# Side-chain replacements in an antibody against a DUF6471 protein

A surface that mixes acidic, basic and nonpolar side chains is awkward to bind, because a charge that suits one patch can repel the next, and polar groups stripped of water need new partners. That is the problem posed to an antibody Fv by this DUF6471 domain-containing protein from Pseudomonadota.

Target: MALDLEEWQKGASKMLKAELLDNDCSYKELSRKLERIGVKYDYRALANRINRGTFSAAFLLQCLVALGVRRLDVPEALIYHFKEQQ

Starting antibody: VH: QVHLVQSGAEVKEPGSSVTVSCKASGGTFSDYGFSWVRQAPGQGLEWMGGIRLRRGRTTSAQRFQGRVTFTADESTTTVYMDLSSLRSDDTAVYYCARAGIIVDGLDVIYSLGILGSWGQGTLVTVSS VL: EIVMTQSPATLSLSSGERATLSCRASRSIRDDLAWYQQKPGQAPRLLIYDASSRATGFSARFAGSGSGTEFTLTISSLQSEDSAIYYCQQYLEKSPLTFGQGTKVEIK

The predicted pose of the binder on its target:
Amino acid sequence: MALDLEEWQKGASKMLKAELLDNDCSYKELSRKLERIGVKYDYRALANRINRGTFSAAFLLQCLVALGVRRLDVPEALIYHFKEQQ
Amino acid sequence: QVHLVQSGAEVKEPGSSVTVSCKASGGTFSDYGFSWVRQAPGQGLEWMGGIRLRRGRTTSAQRFQGRVTFTADESTTTVYMDLSSLRSDDTAVYYCARAGIIVDGLDVIYSLGILGSWGQGTLVTVSS
Amino acid sequence: EIVMTQSPATLSLSSGERATLSCRASRSIRDDLAWYQQKPGQAPRLLIYDASSRATGFSARFAGSGSGTEFTLTISSLQSEDSAIYYCQQYLEKSPLTFGQGTKVEIK
């Protein structure tokens, strides 16, 4: 069964949140890390944007660079959903 | 709208152990970290440690290392604190607290140190 | 470990007066400071986070200010329901999180 857009957006949100948790990084600390690479972003706005899961790929890259993340795993739940149907 | 319900009061003998449970309802259990804070009678608040549910990472204050263990059971949305080798000065109310606050109807964690929801507390009395 | 020191220990004021509570950190914690309200027989309740941001459900009579090492909680026009112990807490250093010893606010 196909996933709707909102389900994809929730997956994107969870993926980035997992990286924040794995790096002991709150939204306030992410805001500070982004500023170090020249990206000004209020931590309340970061939280809102990340929780919605509607962020751009460019925004995702900024966050990953700020966190020092070199690899990003696609959520297994999304992959498994379609493998079971194939 | 996160609710934390803790297990009931306990009376323990010195040298024994206690397990305090904290069941969370509302909100997303797997995205949140939990802390344990105790308060001796007539005293202030003392952070004991906590658990982050992703990967089950725990931290504890140095004075409790070796005596305290934090665990979680995602299937029951419950976190646990086990404190061993109890002494009379461990008599306190033990609180669980969850990181996260409600801002504009959204449940967010700006920092794991901001304790936005608290359980009702569990009195543990260690007889002397 | 960052030591949090509150003053005064007890603040006794009349209804309608302004209460000023102080919290000092042993080293800079930037604005990583929360205030909690605890009424007798109850769990603490988050009141202020990030030094000055008020939690949902608290009146604008509560205001937090400060940064670095010195912080203030102000309660304008005290009400009887404001009688409680107030704790500050730092979260710059996460292990351990540390609390001040509390300031008791009493309404005469």

All structures, and all verdicts on binding, are computed rather than measured. Antibody residues are labelled heavy or light and numbered sequentially along each chain; unlabelled residues are the target's. Each step is compared with the parent sequence, the best design so far.

## Step 1: heavy R52S + light K94V

These replacements remove positive charges from CDR-H2 and CDR-L3. The starting antibody cannot be placed reliably on the target, so its contacts are unknown. Predicted engagement of the target wanes, for no identifiable structural reason, and the parent sequence stays.

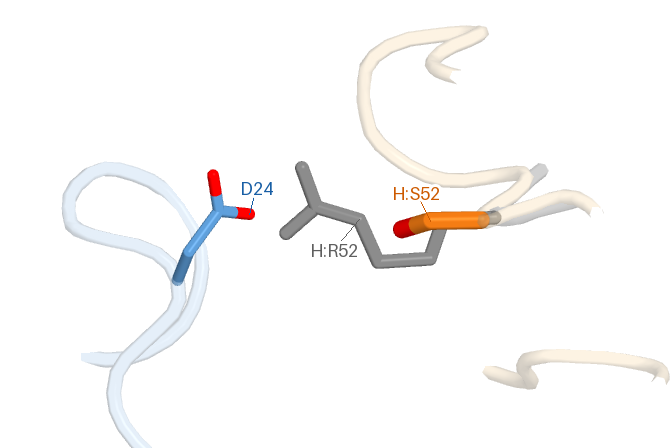
Heavy R52S near D24, with the old antibody overlaid on the new pose, the old side chain gray, the new orange and the target blue. These views use one predicted model apiece and draw its polar contacts as dashes; the discussion ignores those that don't recur across predictions.

## Step 2: light D32S + light D50E

One acid is removed from CDR-L1 and another lengthened in CDR-L2. The change seems to hurt predicted binding and is dropped. Neither antibody has a dependable pose to explain why.

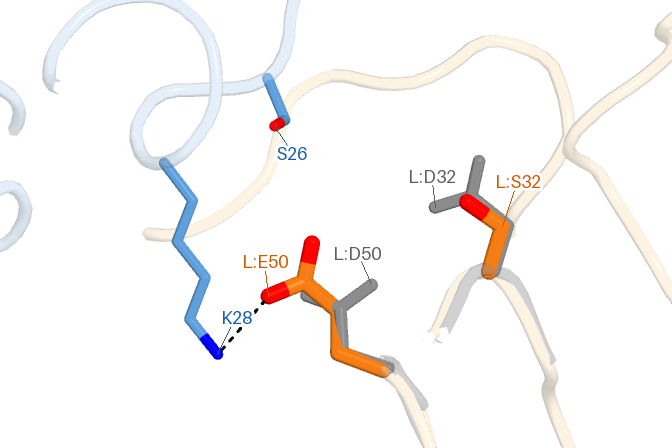
Light D32S + light D50E near S26 and K28, with the old antibody overlaid on the new pose.

## Step 3: heavy R52E + heavy Y110L + heavy S111Y

A CDR-H2 charge is reversed, and a CDR-H3 aromatic ring shifts along one position. Under these replacements, computed affinity moves downward. The binding mode remains unresolved, and the parent sequence stands.

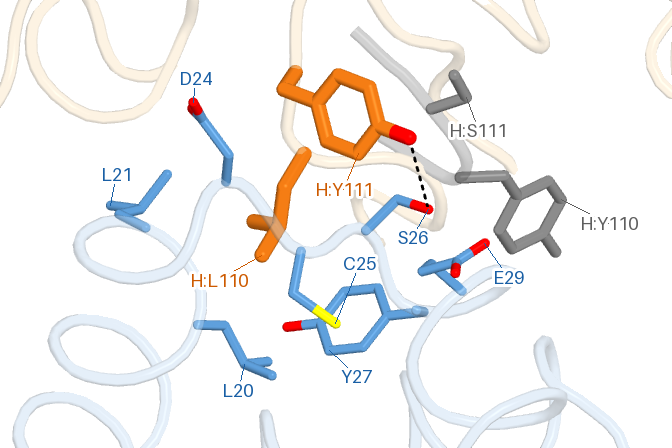
Heavy Y110L + heavy S111Y near L21, D24 and S26, with the old antibody overlaid on the new pose.

## Step 4: heavy R55H + heavy V108F + light R30E

Two arginines with unknown partners leave CDR-H2 and CDR-L1, while CDR-H3 gains a ring. Predicted engagement intensifies, and all three replacements are kept.

A credible pose now appears: heavy H55 hydrogen-bonds to D22, heavy F108 rests against Y43 and R44, and light E30 forms a salt bridge with R32. Better charge matching and added buried surface could both contribute.

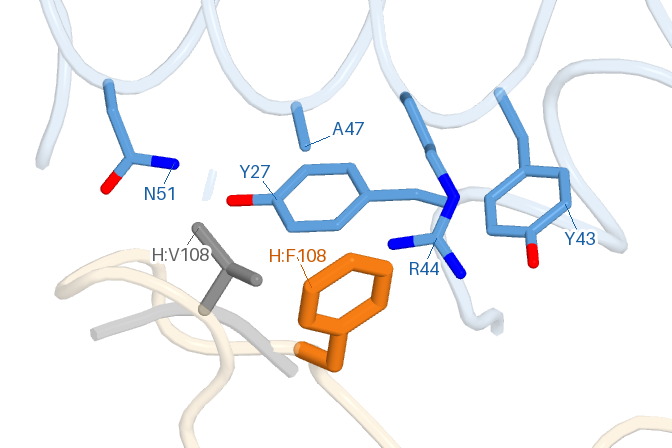
Heavy V108F among Y27, Y43, R44 and A47.

## Step 5: heavy R54I + heavy I109P

Heavy R54 in CDR-H2 lies against A18 and L21 and pairs with D22. Heavy I109 in CDR-H3 touches K17, L20, L21 and Y27. The change seems to help modelled binding and is carried forward.

Heavy I54 keeps its neighbours without the salt bridge, and heavy P109 retains only Y27. Elsewhere, heavy D31 pairs with K17, heavy R57 pairs with D22, and heavy F108 reaches Y27, while heavy L106 loses N51 and light S53 loses R44. Proline may stiffen the loop in a useful shape.

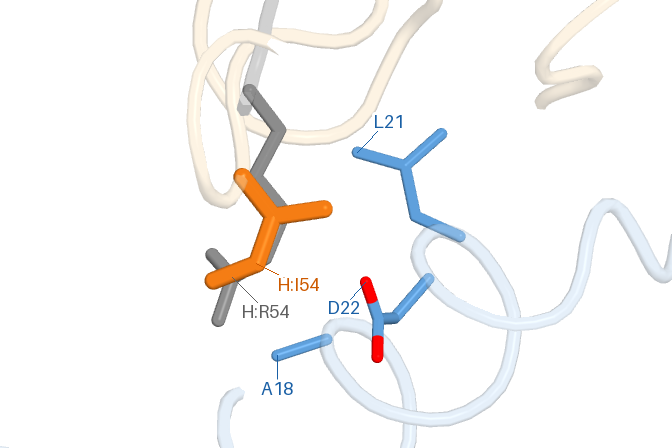
Heavy R54I beside A18, L21 and D22.

## Step 6: heavy L53P + heavy V103I

Heavy L53 in CDR-H2 only grazes L21, as heavy V103 in CDR-H3 does R44. Modelled in complex, the variant is seemingly a stronger binder and becomes the parent sequence.

Heavy P53 makes no lasting contact, and heavy I103 still just brushes R44. Heavy R57 moves its salt bridge from D22 to D24, and heavy I54 leaves D22. These contacts hardly explain the gain, which may reflect loop shape.

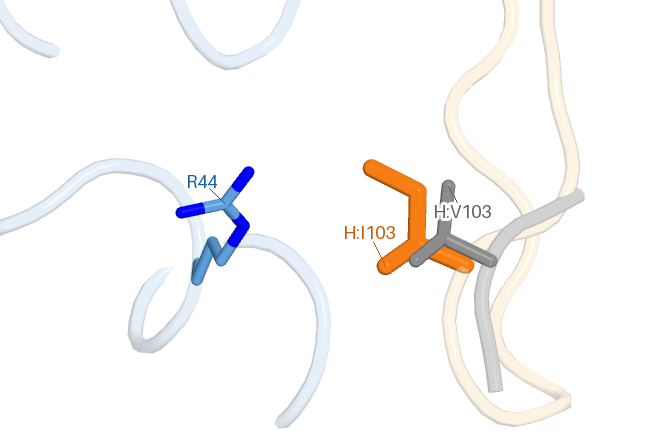
Heavy V103I beside R44.

## Step 7: heavy I54V + heavy D107V + heavy S111L

Heavy I54 touches L21. In CDR-H3, the backbone of heavy D107 hydrogen-bonds to N51, while heavy S111 touches L21 and hydrogen-bonds to D24. Predicted engagement wanes sharply, so the set is discarded.

No reliable pose survives. One possible cause is that leucine puts nonpolar bulk where a small hydroxyl suited D24.

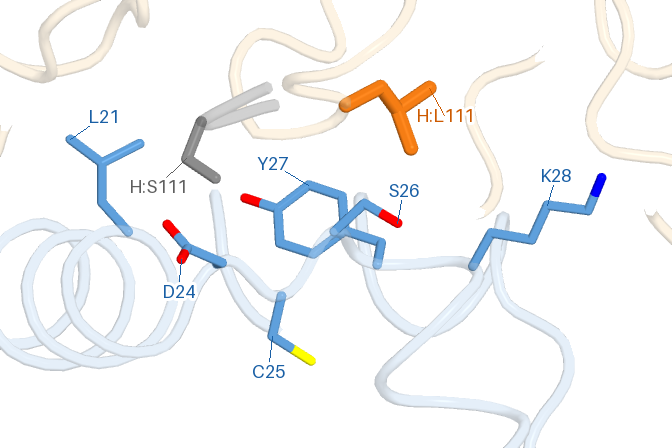
Heavy S111L near L21, D24 and C25, with the variant overlaid on the earlier pose.

## Step 8: heavy Y110R + light D32E

Heavy Y110 rests on S26, and light D32 pairs with K28 and R32 near the like-charged E29. The change seems to hurt computed binding badly and is rejected.

Both new residues keep those contacts, but heavy R57 loses its D24 salt bridge and light D50 stops pressing against K28. A longer acid, or an added positive charge near the target's basic patch, may disturb the fit.

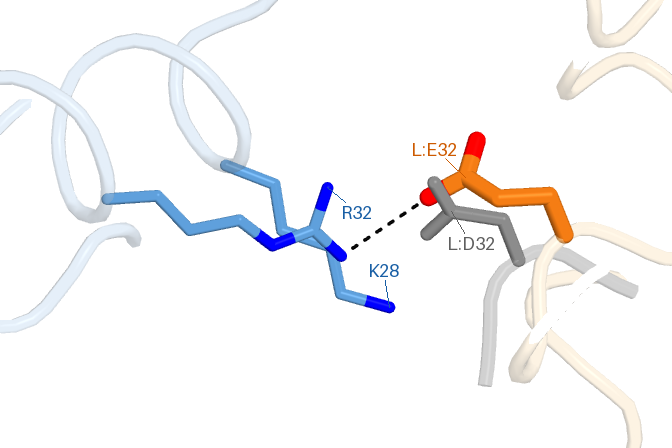
Light D32E with K28 and R32.

## Step 9: heavy I54S + heavy L106D

Heavy I54 covers L21, and heavy L106 in CDR-H3 leans on N48. Under these polar replacements, expected affinity moves downward, and the parent sequence stays.

Heavy D106 hydrogen-bonds to Y27 and N51, and light K94 to the D24 backbone. However, heavy S54 scarcely reaches L21, and heavy R57 and heavy S111 lose their polar links to D24. The new hydrogen bonds probably cannot repay those losses and the cost of desolvating an acid.

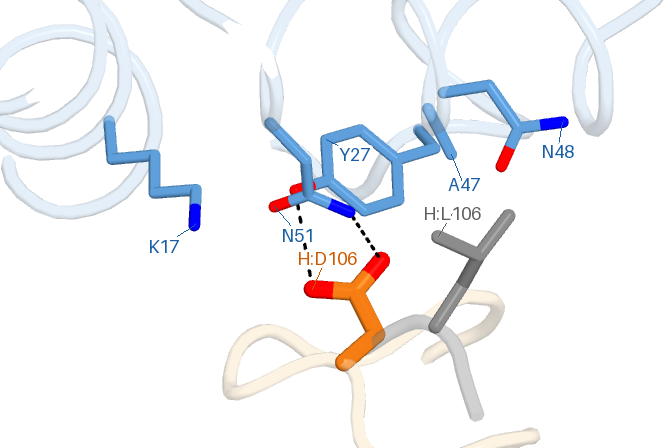
Heavy L106D among Y27, N48 and N51.

## Step 10: heavy P109F + light E30Q + light D50E

Heavy P109 touches Y27, light E30 pairs with R32, and light D50 pairs with K28 while hydrogen-bonding to Y43. The modelled variant is seemingly a much weaker binder and is dropped.

Heavy F109 adds contact with K17, as does heavy D107, and heavy R57 settles against D22. But light Q30 only hydrogen-bonds to R32, and light E50 keeps Y43 without K28. Salt bridges from light D31 to R32 and heavy R57 to D24 also vanish, suggesting that lost charge pairing outweighs the additions.

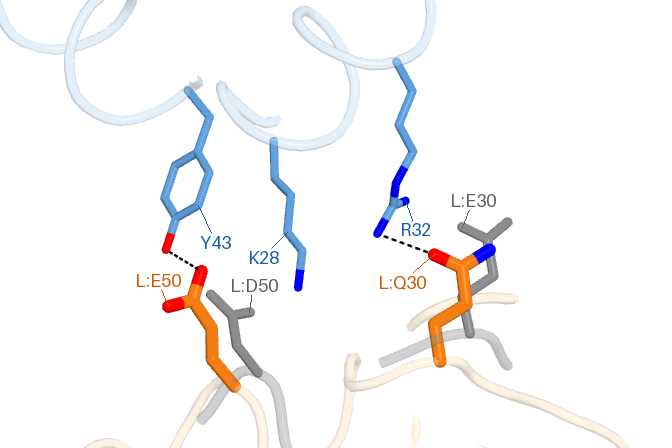
Light E30Q + light D50E with K28, R32 and Y43.

## Step 11: heavy R57I + light D50N

Heavy R57 in CDR-H2 bonds to the D22 backbone and pairs with D24, while light D50 holds K28 and Y43. Predicted engagement wanes, and neither replacement is kept.

Heavy I57 merely rests on D22, and light N50 hydrogen-bonds to K28 and Y43. Each position gives up a salt bridge, which likely accounts for the decline.

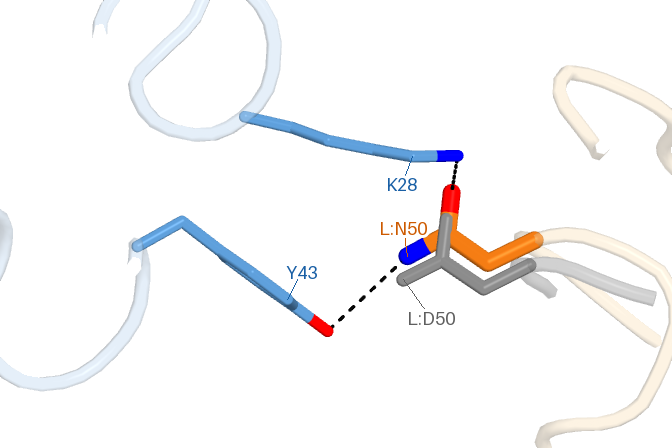
Light D50N with K28 and Y43.

## Step 12: heavy I54H + heavy Y110M + light K94G

Heavy I54 touches L21, heavy Y110 touches S26, and light K94 lies against D24 while pairing with E29. The change seems to help predicted binding, giving a new parent sequence.

Heavy H54 keeps L21 and adds a hydrogen bond to D22, heavy M110 keeps S26, and light G94 has no steady partner. Heavy H55 switches from D22 to D24, and heavy I103 closes onto R44. Histidine plausibly suits this boundary between nonpolar and acidic surface, although its effect is not isolated.

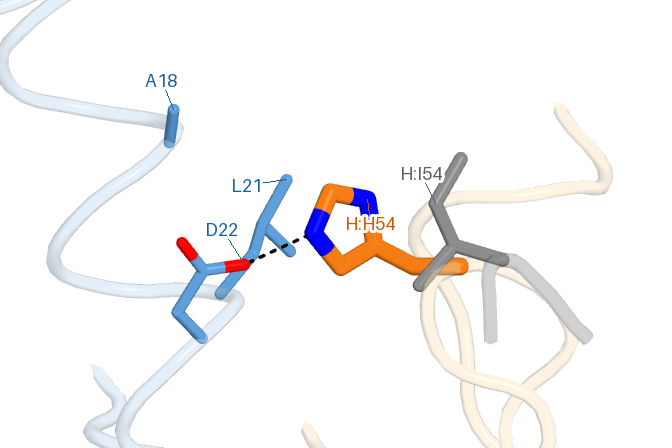
Heavy I54H near A18, L21 and D22, with the old antibody overlaid on the new pose.

## Step 13: heavy S111G + light E93I

Heavy S111 sits against D24, and light E93 in CDR-L3 against the like-charged E29. Under this pair, computed affinity moves steeply downward, so the parent sequence stands.

The pose becomes unreliable. Glycine may loosen CDR-H3 enough to outweigh any relief of repulsion, or the branched isoleucine may fit poorly.

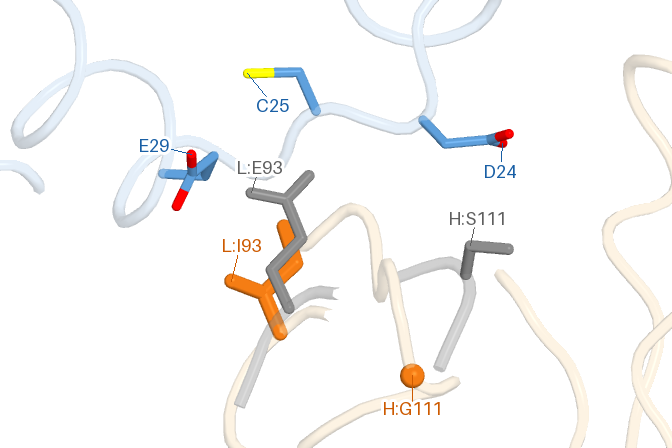
Heavy S111G + light E93I with D24, C25 and E29.

## Step 14: heavy R52H + heavy R57Y

Both arginines pair with D24, and heavy R57 also bonds to the D22 backbone. Modelled in complex, the variant is seemingly a far weaker binder and is discarded.

Heavy H52 touches L21 instead, and heavy Y57 only skims D24. Heavy D31 loses its packing against L21, as does heavy I103 against R44. Removing both counter-charges from D24 is the likely cause.

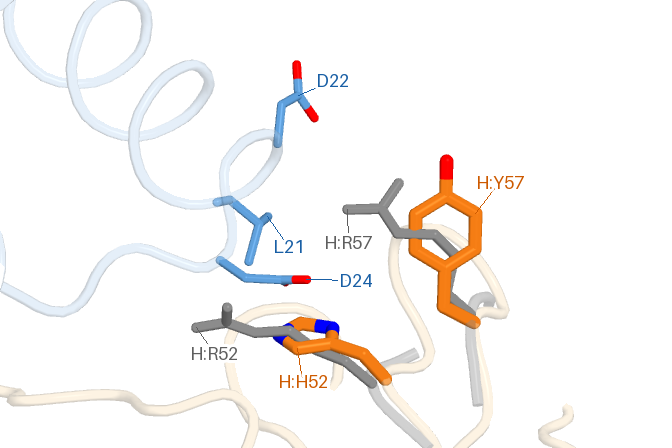
Heavy R52H + heavy R57Y with L21, D22 and D24.

## Step 15: light Y49F + light E93Y

Light Y49, a framework residue, grazes Y43 and R44, while light E93 abuts E29. Predicted engagement persists essentially unchanged, and the parent sequence is retained.

Light F49 remains marginal, and light Y93 touches E29 without the charge conflict. That repulsion and the framework hydroxyl both appear minor, unless their effects cancel.

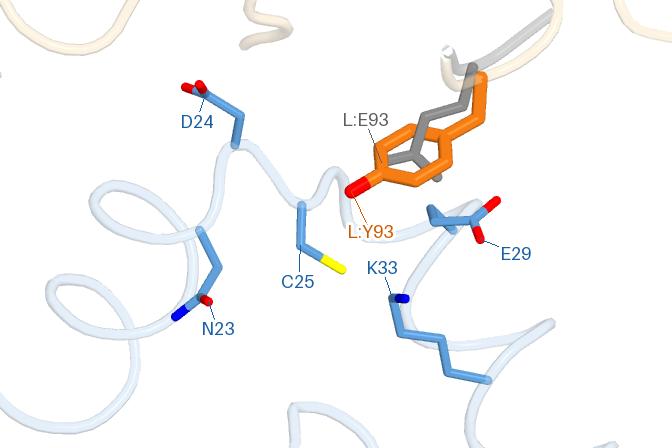
Light E93Y near D24, E29 and K33.

## Step 16: heavy H54I + heavy M110F + light E93D

Heavy H54 contacts L21 and D22, heavy M110 rests on S26, and light E93 adjoins E29. The change seems to hurt predicted binding severely and is rejected.

Heavy I54 keeps L21 without the D22 hydrogen bond, heavy F110 hardly reaches S26 or Y43, and light D93 still faces E29. Heavy H55 loses D24, and heavy D31 loses L21. A weakened CDR-H2 hydrogen-bond network may be responsible.

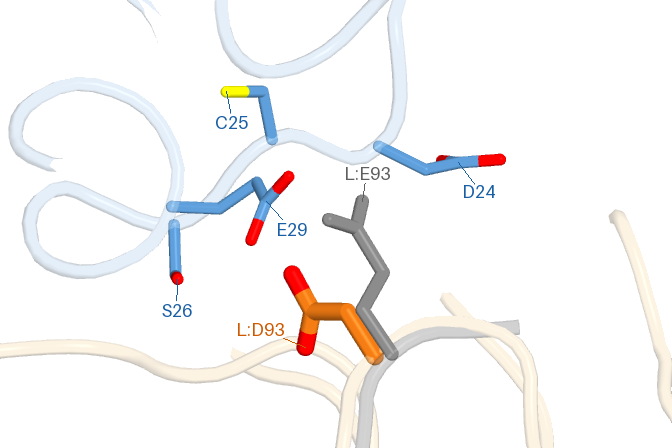
Light E93D near D24, S26 and E29.

## What this target wants from a binder

The best design comes from step 12, includes the replacements from steps 4, 5 and 6, and is predicted to bind far better than the start.

Final antibody: VH: QVHLVQSGAEVKEPGSSVTVSCKASGGTFSDYGFSWVRQAPGQGLEWMGGIRPHHGRTTSAQRFQGRVTFTADESTTTVYMDLSSLRSDDTAVYYCARAGIIIDGLDFPMSLGILGSWGQGTLVTVSS VL: EIVMTQSPATLSLSSGERATLSCRASRSIEDDLAWYQQKPGQAPRLLIYDASSRATGFSARFAGSGSGTEFTLTISSLQSEDSAIYYCQQYLEGSPLTFGQGTKVEIK

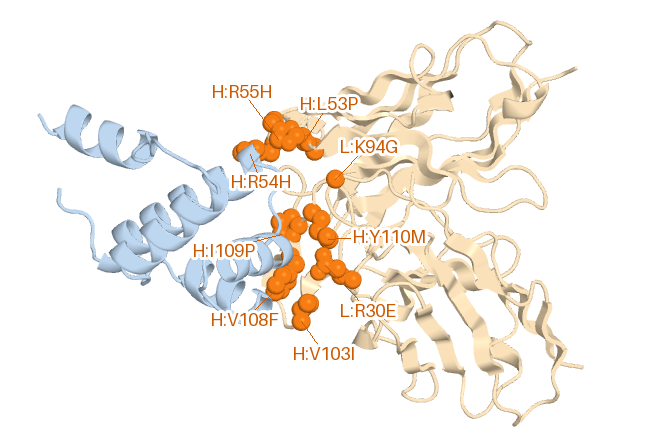
The final complex, with the target pale blue, the antibody pale orange and side chains that differ from the start as orange spheres.

The predictions favor matching each charged patch separately. Around D22 and D24, that means arginines at heavy 52 and 57, supported by hydrogen-bonding histidines at heavy 54 and 55. Opposite K28 and R32, it means acids: light E30, light D31, light D32 and light D50.

They also favor nonpolar CDR-H3 side chains, with heavy F108 against Y27, Y43, R44 and A47, accompanied by heavy I103, heavy L106 and heavy M110. Prolines at heavy 53 and 109 may help shape the loops, and heavy 111 is best left as a small, polar serine.

The modelling argues against removing those arginines, neutralizing or lengthening the light-chain acids that face K28 and R32, and trading nonpolar packing for extra hydrogen bonds. Because every step combines replacements, each single-position preference remains an inference.